# Fitting a helical minibinder to flavin reductase

A valine sits between glutamates on one strand of a flavin reductase from a Rhodospirillaceae bacterium, offering a nonpolar foothold in acidic surroundings. This strand, a neighboring helix and nearby loops formed the site for a 93-residue minibinder.

Target sequence: MSINPRAFRDAMGCFASAVTVISTTTADGQAVGVTVNSFNSVSLEPPLVLFCLRREASNFEHFLASGRFAVNILRRGQDAVSAGFASDGGNFFQTMDSDVSELGNPLIPNTLAMFDCEIEAVHEGGDHVILIGRVSELRHDPDGDPLLYYRGRYSSVGTE

Starting binder: MRGLSRRERRRRRRRRARRREGRQFRRRLKIIYKVFGKSKKTFRKAYRKARRSFRRRVKRVENTKNYPKKLRQIAAKLLLKALRKEKRKRRKR

Backbone model:
Amino acid sequence: MSINPRAFRDAMGCFASAVTVISTTTADGQAVGVTVNSFNSVSLEPPLVLFCLRREASNFEHFLASGRFAVNILRRGQDAVSAGFASDGGNFFQTMDSDVSELGNPLIPNTLAMFDCEIEAVHEGGDHVILIGRVSELRHDPDGDPLLYYRGRYSSVGTE
Amino acid sequence: MRGLSRRERRRRRRRRARRREGRQFRRRLKIIYKVFGKSKKTFRKAYRKARRSFRRRVKRVENTKNYPKKLRQIAAKLLLKALRKEKRKRRKR
């Protein structure tokens, strides 16, 4: 019996996750990004993070060719940013004034946190690849709340 | 470090940037070939060809501003070309 894709997605939806946009610059200098919920930490020493990228994603080649990416952890209220980068080939950078990191990665303004990375390794993962990033710079807003994704809906943390 | 002029220090920095981006270019090309399941022999052949192209393009920007950025752009364009070529070959198999 094969695993039904809908059942797989529904079960994975029980795992609440922070919404991130992973960004890079194309060879021609254009900012591109993709919304993922597969961001996770890997290591403290060296400082490593990961995300998973669909092999058929429109921007797949751009991430591998640049060898660099920034992780933009979205804050409460950034639902439109998430949606703008979620569709295949979607690009919301033209709606904002983005900064550029020291590594040359475009940065989404007013996010909860940022990790600026070089690709350390890439591993096969079926219809995705796993990209390991080595962190060279990071920042966060200690007072902000995350944009969360849970069972197909955007949410955030509750207050006490 | 006594005896090094401003010009000599600039040349050292440029050589370090070139060596670093050259090493990264090889690593990234190897990653691409691994992702497409290619043998070490296929990688080595492709690397030699791509390395010659990289060296030629680096020469054209050798005395320009923003040298490290231009090195990254050159590497990215060559890697993108390699990626698209391998993607097309996979679809035809």

All structures and effects here are computational: a prediction, not an assay, decided each outcome.

The binder's first helix lay along the target's strand, with Arg20 paired with target Glu118, and Ile31 and Val35 resting on that valine, Val122. Its third helix ran from target Ala27 past Ala65 to Glu61. Each variant was made from, and compared with, the best design so far, called the working design.

## The third helix against Ala27 and Ala65

Lys77 to Asp in the binder was predicted to weaken binding. The lysine had rested against target Ala27, which the shorter aspartate hardly reached. The replacement also put a negative charge near target Asp28, so both lost reach and repulsion may have contributed. Lys77 stayed.

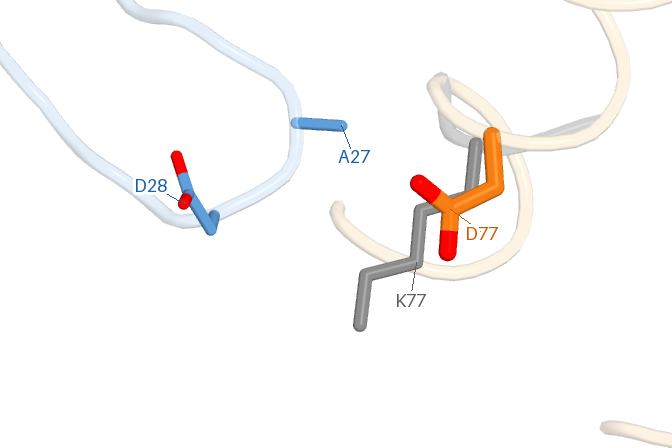
Lys77 to Asp beside target Ala27 and Asp28, with the old side chain in gray, the new one in orange and target residues in blue. Dashes in these pictures mark polar contacts in a single prediction; the text follows the consensus of the predictions, so the two can differ.

The next variant combined Lys77 to Val with Leu80 to Ala, and the computed verdict was strongly destabilizing. Lys77 had touched target Ala27, while Leu80 had spanned target Glu61 and Ala65. The variant could not be placed reliably on the target. Shortening both side chains plausibly removed too much of the third helix's footing, though their separate costs are unknown.

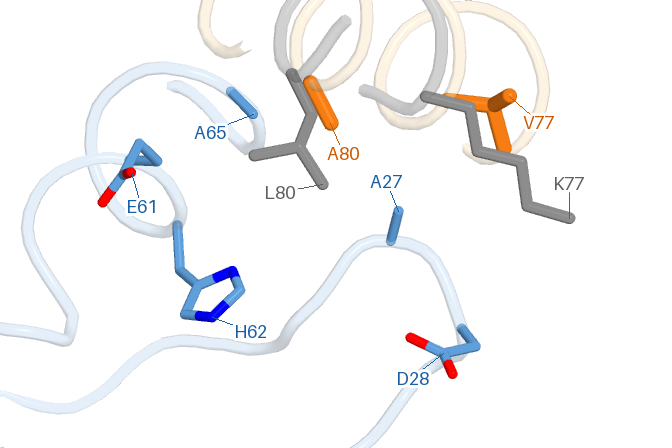
Leu80 to Ala and Lys77 to Val, with target Ala27, Asp28, Glu61, His62 and Ala65.

With Val61 to Ile and Leu79 to Ala introduced, the binder's predicted affinity rose sharply. Binder position 61, in the second helix, had no consistent target contact either way, and Ala79 touched target Ala65 as the leucine had.

The clearer changes were in the first helix. Binder Arg27 traded a hydrogen bond to the backbone of target Glu120 for a salt bridge with its side chain, and binder Arg28 gained a backbone hydrogen bond to target Ala65 and contact with Ser66. Binder Arg91 lost its salt bridge to target Glu56. The helices may have settled differently, but neither replacement could be credited alone. Both entered the working design.

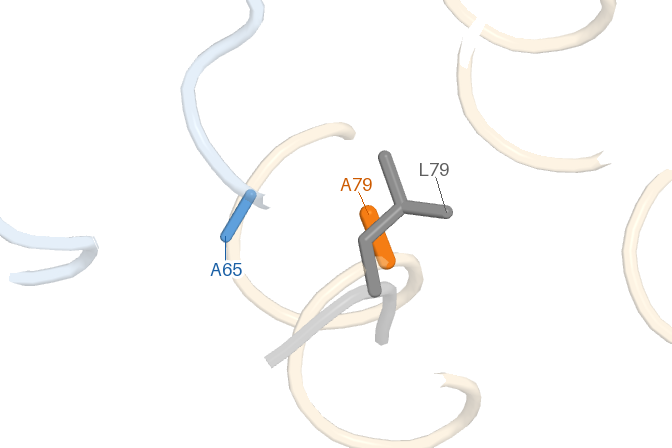
Leu79 to Ala next to target Ala65.

## Around the target's strands and Arg68

The Ile31 to Arg variant was predicted to associate far less readily than the working design. Isoleucine had covered target Val122. Arginine instead lay against target Ile119 and Glu120 and hydrogen-bonded to their backbone, while binder Arg27 lost its salt bridge to Glu120. A positive charge might seem suited to an acidic strand, but the new polar contacts apparently could not make up for the nonpolar one. Ile31 was retained.

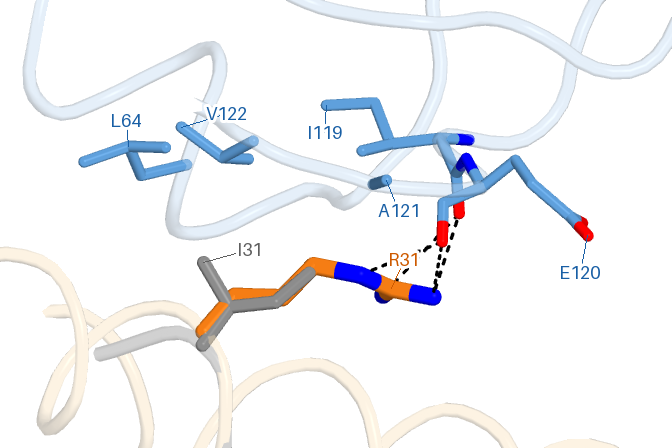
Ile31 to Arg, with target Leu64 and the stretch from Ile119 to Val122.

Taken together, Arg72 to His, Gln73 to Leu and Arg84 to Lys appeared to disfavor binding strongly in the model. Arg72 had lain against target Arg68 despite their like charges, Gln73 had grazed the target from Ala27 to Gly29, and Arg84 had formed a salt bridge with target Glu61. No dependable bound arrangement emerged, so the loss could not be traced to any one contact, and all three were dropped.

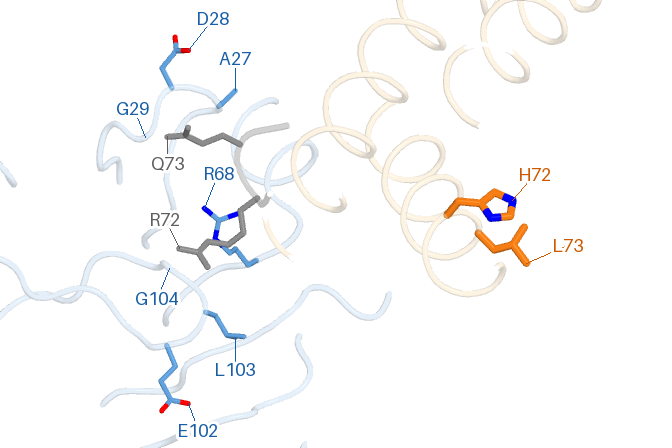
Arg72 to His and Gln73 to Leu, laid onto the earlier design's pose near target Ala27, Asp28, Gly29, Arg68 and Leu103.

Gln24 to Asp was expected to weaken the binder's hold on the target. The neutral glutamine had rested on target Glu118, whereas aspartate brought a like charge close to it. Repulsion is the likely explanation. A new salt bridge from binder Glu21 to target Arg68 and a hydrogen bond from binder Lys34 to the backbone of target Val122 did not rescue the variant.

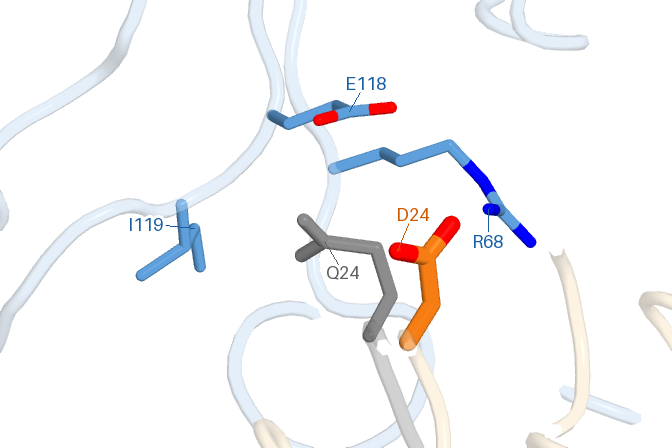
Gln24 to Asp among target Arg68, Glu118 and Ile119.

## The target helix from Glu61 to Ser66

For Arg28 to Glu, Arg72 to Gln and Ala76 to Phe in combination, the prediction was a large destabilization of binding. Binder Arg28 had donated hydrogen bonds to the backbone of target Ala65 and Ser66, Arg72 had touched target Arg68, and Ala76 had sat against target Ala27.

Glutamate cannot donate those bonds, and a helix's C-terminal end, with its exposed carbonyls, generally prefers a positive neighbor. Phenylalanine may also have been too bulky. These remain inferences, since the variant had no trustworthy pose, and it was set aside.

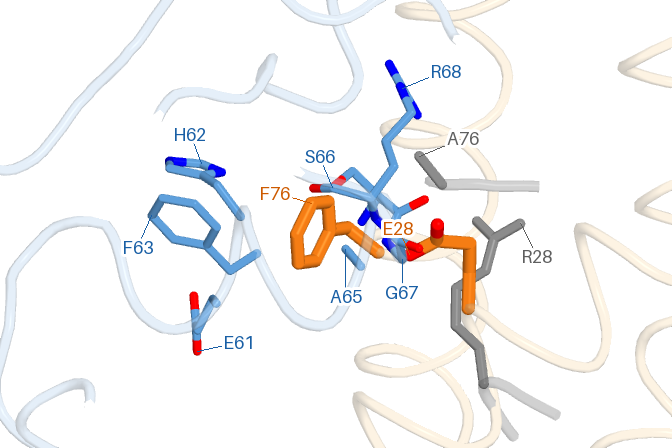
Ala76 to Phe and Arg28 to Glu, laid onto the earlier design's pose beside target Glu61, His62, Ala65, Ser66 and Arg68.

When Arg20 to Leu, Arg28 to Ile and Leu83 to Ala were introduced, computed affinity fell steeply. Arg20 had only brushed target Glu118 in the working design, but Arg28 had held the end of the target helix, and Leu83 had covered target Glu61 and Leu64. Again the binding geometry was uncertain. The variant gave up hydrogen-bond donors and nonpolar bulk at once, and either could have mattered. None of its replacements was kept.

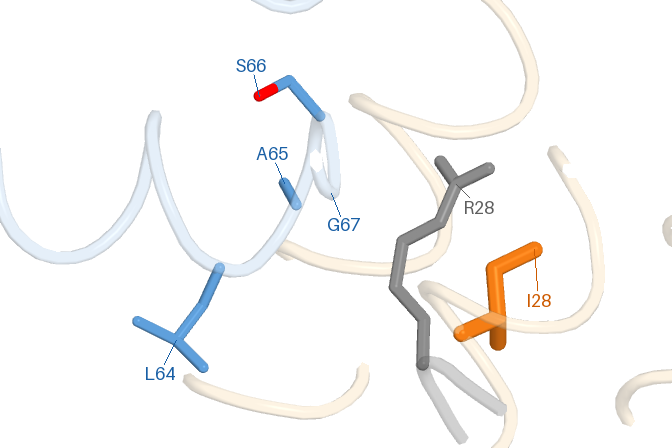
Arg28 to Ile, laid onto the earlier design's pose at target Leu64, Ala65, Ser66 and Gly67.

The Arg57 to Glu variant bound more readily than the working design in the prediction. Neither residue at this second-helix position made steady contact with the target. Elsewhere, binder Glu21 paired with target Arg68, and binder Arg28 settled against target Leu64 and Ala65. Salt bridges from binder Lys77 to target Asp28 and from binder Lys87 to target Glu61 were lost.

The contacts offered no direct explanation, although easing repulsion within this very positive binder is one possibility. Glu57 was carried forward.

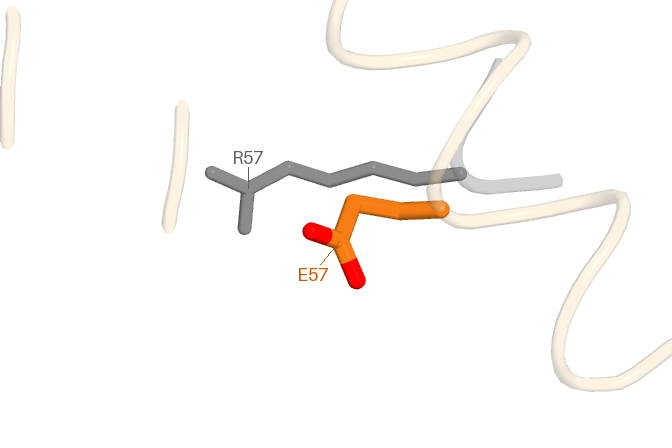
Arg57 to Glu, with no target residue close enough to be drawn.

On its own, Arg84 to Lys appeared to disfavor modelled binding. Arginine had formed a salt bridge with target Glu61, while lysine merely lay against it, and binder Lys87 took up the pairing. Because the charge was unchanged, the result suggests that arginine's reach and broad hydrogen-bonding head mattered here. Arg84 remained.

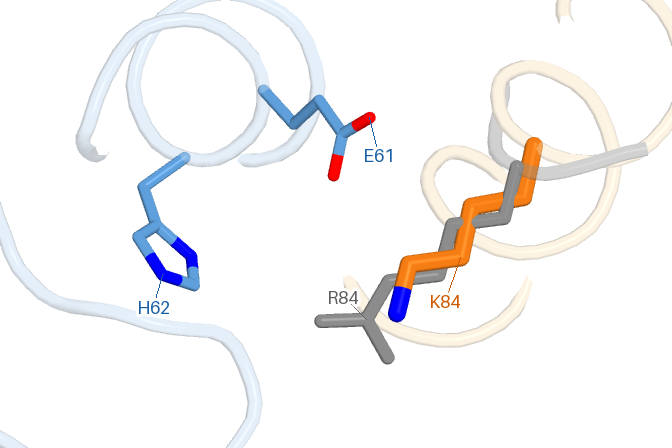
Arg84 to Lys facing target Glu61 and His62.

## The Glu118 to Val122 strand and the neighboring Ala65

Gln24 to Ser, Val35 to Leu and Pro68 to Glu together were predicted to strengthen binding. Gln24 had hydrogen-bonded to target Glu118, whereas serine only skimmed target Arg68. Leu35 kept the valine's contact with target Val122 but not with Leu64, and binder position 68 had no steady target contact before or after.

Binder Arg27 gained a salt bridge to target Glu118, perhaps because the smaller serine left room. Binder Lys87 paired with target Glu61 again, while Arg28 stopped packing against target Leu64 and Ala65. No replacement was tested alone, and all three joined the working design.

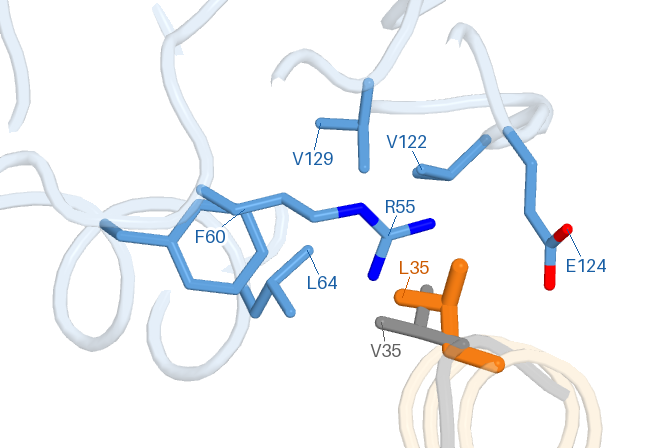
Val35 to Leu, with target Phe60, Leu64, Val122, Glu124 and Val129.

Arg20 to Lys, Ser24 to Tyr and Ala79 to Leu drew a strongly destabilizing computed verdict. Arg20 had formed a salt bridge with target Glu118, which lysine scarcely reached. Tyr24 instead rested on that glutamate and hydrogen-bonded to it. Leu79 touched target Ala65 as alanine had, and binder Ile31 lost contact with target Ala121. Exchanging an ion pair for a bulky neutral partner may have been costly, but the effects were inseparable. The variant was discarded.

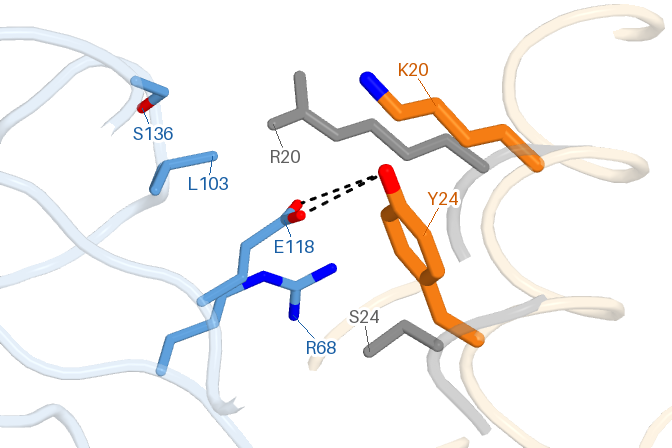
Ser24 to Tyr and Arg20 to Lys near target Arg68, Leu103, Glu118 and Ser136.

With Arg27 to Tyr, Ala79 to Met and Leu83 to Ala in place, expected affinity dropped far below that of the working design. Arg27 had paired with target Glu118 and lain on Glu120. Tyrosine turned to target Ala121 and hydrogen-bonded to the backbone of Val122. Met79 still touched target Ala65, but Ala83 kept only Glu61, losing the leucine's contact with Leu64.

The surroundings shifted too. Binder Leu35 reached target Glu124 and Val129, and Arg28 bonded to the backbone of target Leu64. However, binder Arg28, Ile31 and Leu80 lost their contacts with target Ser66, Ala121 and Ala65, respectively. The new contacts apparently did not offset those lost, and the working design stood.

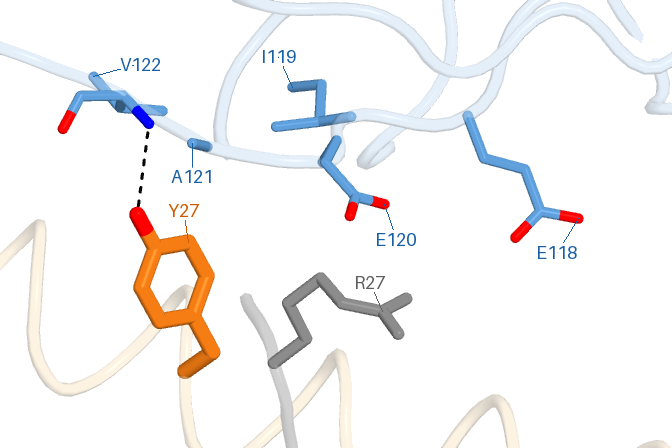
Arg27 to Tyr along the target strand from Glu118 to Val122.

A variant carrying Arg27 to Asn, Lys77 to Pro and Leu83 to Met was modelled as associating much less readily. Asparagine hydrogen-bonded to the backbone of target Ile119 in place of arginine's salt bridge to Glu118. Pro77 still touched target Ala27, and Met83 added target Ala65 to the leucine's contacts with Glu61 and Leu64. The missing charge and proline's tendency to disrupt a helix were both plausible causes. These replacements were also left behind.

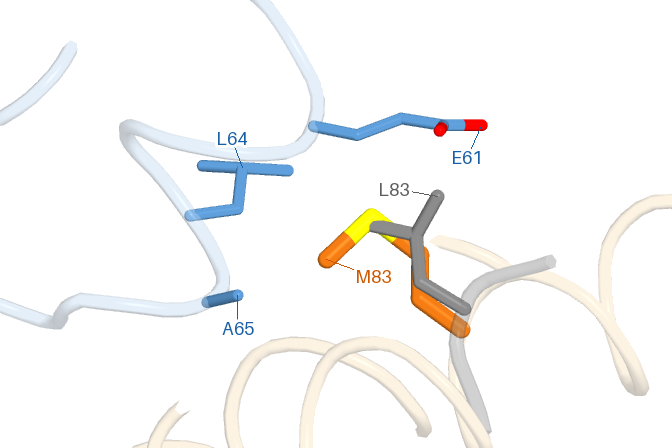
Leu83 to Met against target Glu61, Leu64 and Ala65.

As a pair, Arg20 to Trp and Ala79 to Met appeared to disfavor computed binding. Tryptophan spread over target Arg68, Leu103 and Glu118, replacing the salt bridge to Glu118 with a hydrogen bond. Met79 kept the contact with target Ala65.

Binder Arg16 gained a salt bridge to target Glu102, and Arg27 bonded to the backbone of target Ile119. Yet binder Arg27, Arg28 and Ile31 lost their packing on target Glu120, Ser66 and Ala121, respectively. The large ring may have displaced the first helix, though methionine could share responsibility. Neither was adopted.

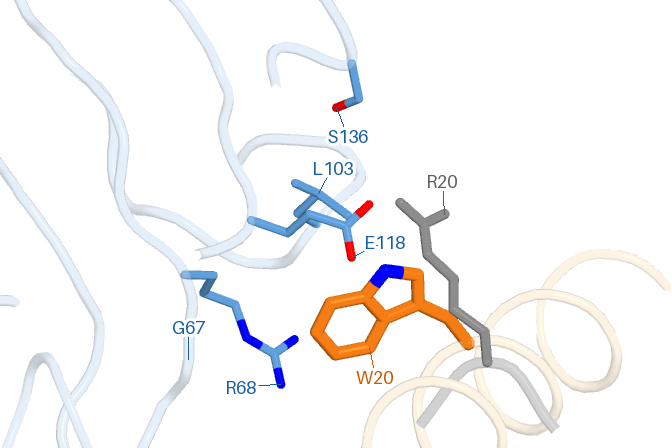
Arg20 to Trp among target Gly67, Arg68, Leu103, Glu118 and Ser136.

Ala79 to Ile in the binder was predicted to leave binding about as it was. Both side chains touched target Ala65, and binder Ala76 now did too. Position 79 therefore seemed to tolerate some extra bulk without profiting from it, so small size alone is a doubtful explanation for the earlier gain that came with Ala79. The alanine stayed.

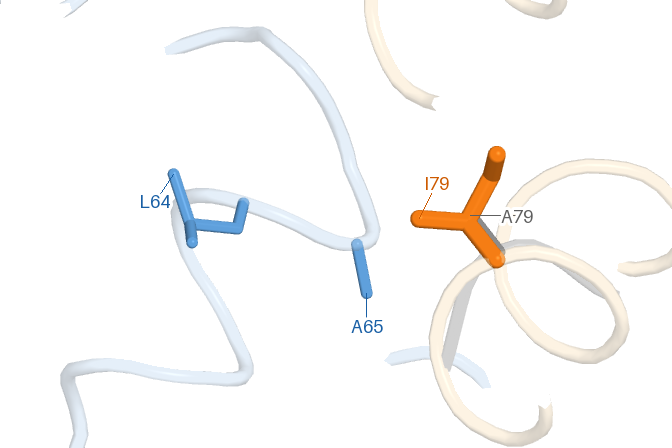
Ala79 to Ile beside target Leu64 and Ala65.

## What the site asks of a binder

The best design overall carried Gln24 to Ser, Val35 to Leu, Arg57 to Glu, Val61 to Ile, Pro68 to Glu and Leu79 to Ala. Its interface was modelled with confidence, and its predicted binding was far better than the starting binder's.

Final binder: MRGLSRRERRRRRRRRARRREGRSFRRRLKIIYKLFGKSKKTFRKAYRKARRSFRREVKRIENTKNYEKKLRQIAAKLALKALRKEKRKRRKR

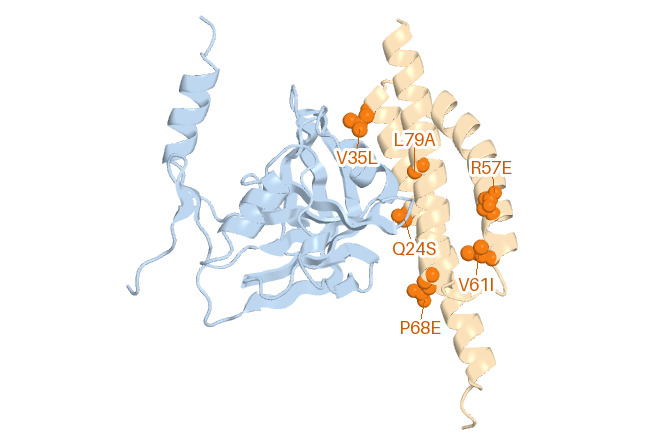
The whole final complex, with the target in pale blue, the binder in pale orange and side chains that differ from the start as orange spheres.

The predictions favored nonpolar contacts flanked by long, positive side chains. Binder Ile31 and Leu35 covered target Val122, while Leu80 and Leu83 lay along the target helix at Glu61, Leu64 and Ala65. Position 79 accepted alanine or isoleucine. Around these, binder Arg20 and Arg27 paired with target Glu118, Arg84 and Lys87 paired with target Glu61, and Glu21 met target Arg68. Binder Arg28 supplied hydrogen bonds to the end of the target helix, Arg72 lay on target Arg68 and Leu103, and Ala76 and Lys77 rested on target Ala27.

Single replacements gave the clearest warnings: the predictions disfavored arginine at binder position 31, aspartate at 24 or 77, and lysine in place of Arg84. Every variant that replaced binder Arg20, Arg27, Arg28 or Arg72, or trimmed Leu80 or Leu83 to alanine, also fared worse, but always alongside other changes. Away from the interface, the predictions favored glutamate over arginine at position 57, so positive charge seemed best placed where it had a target partner.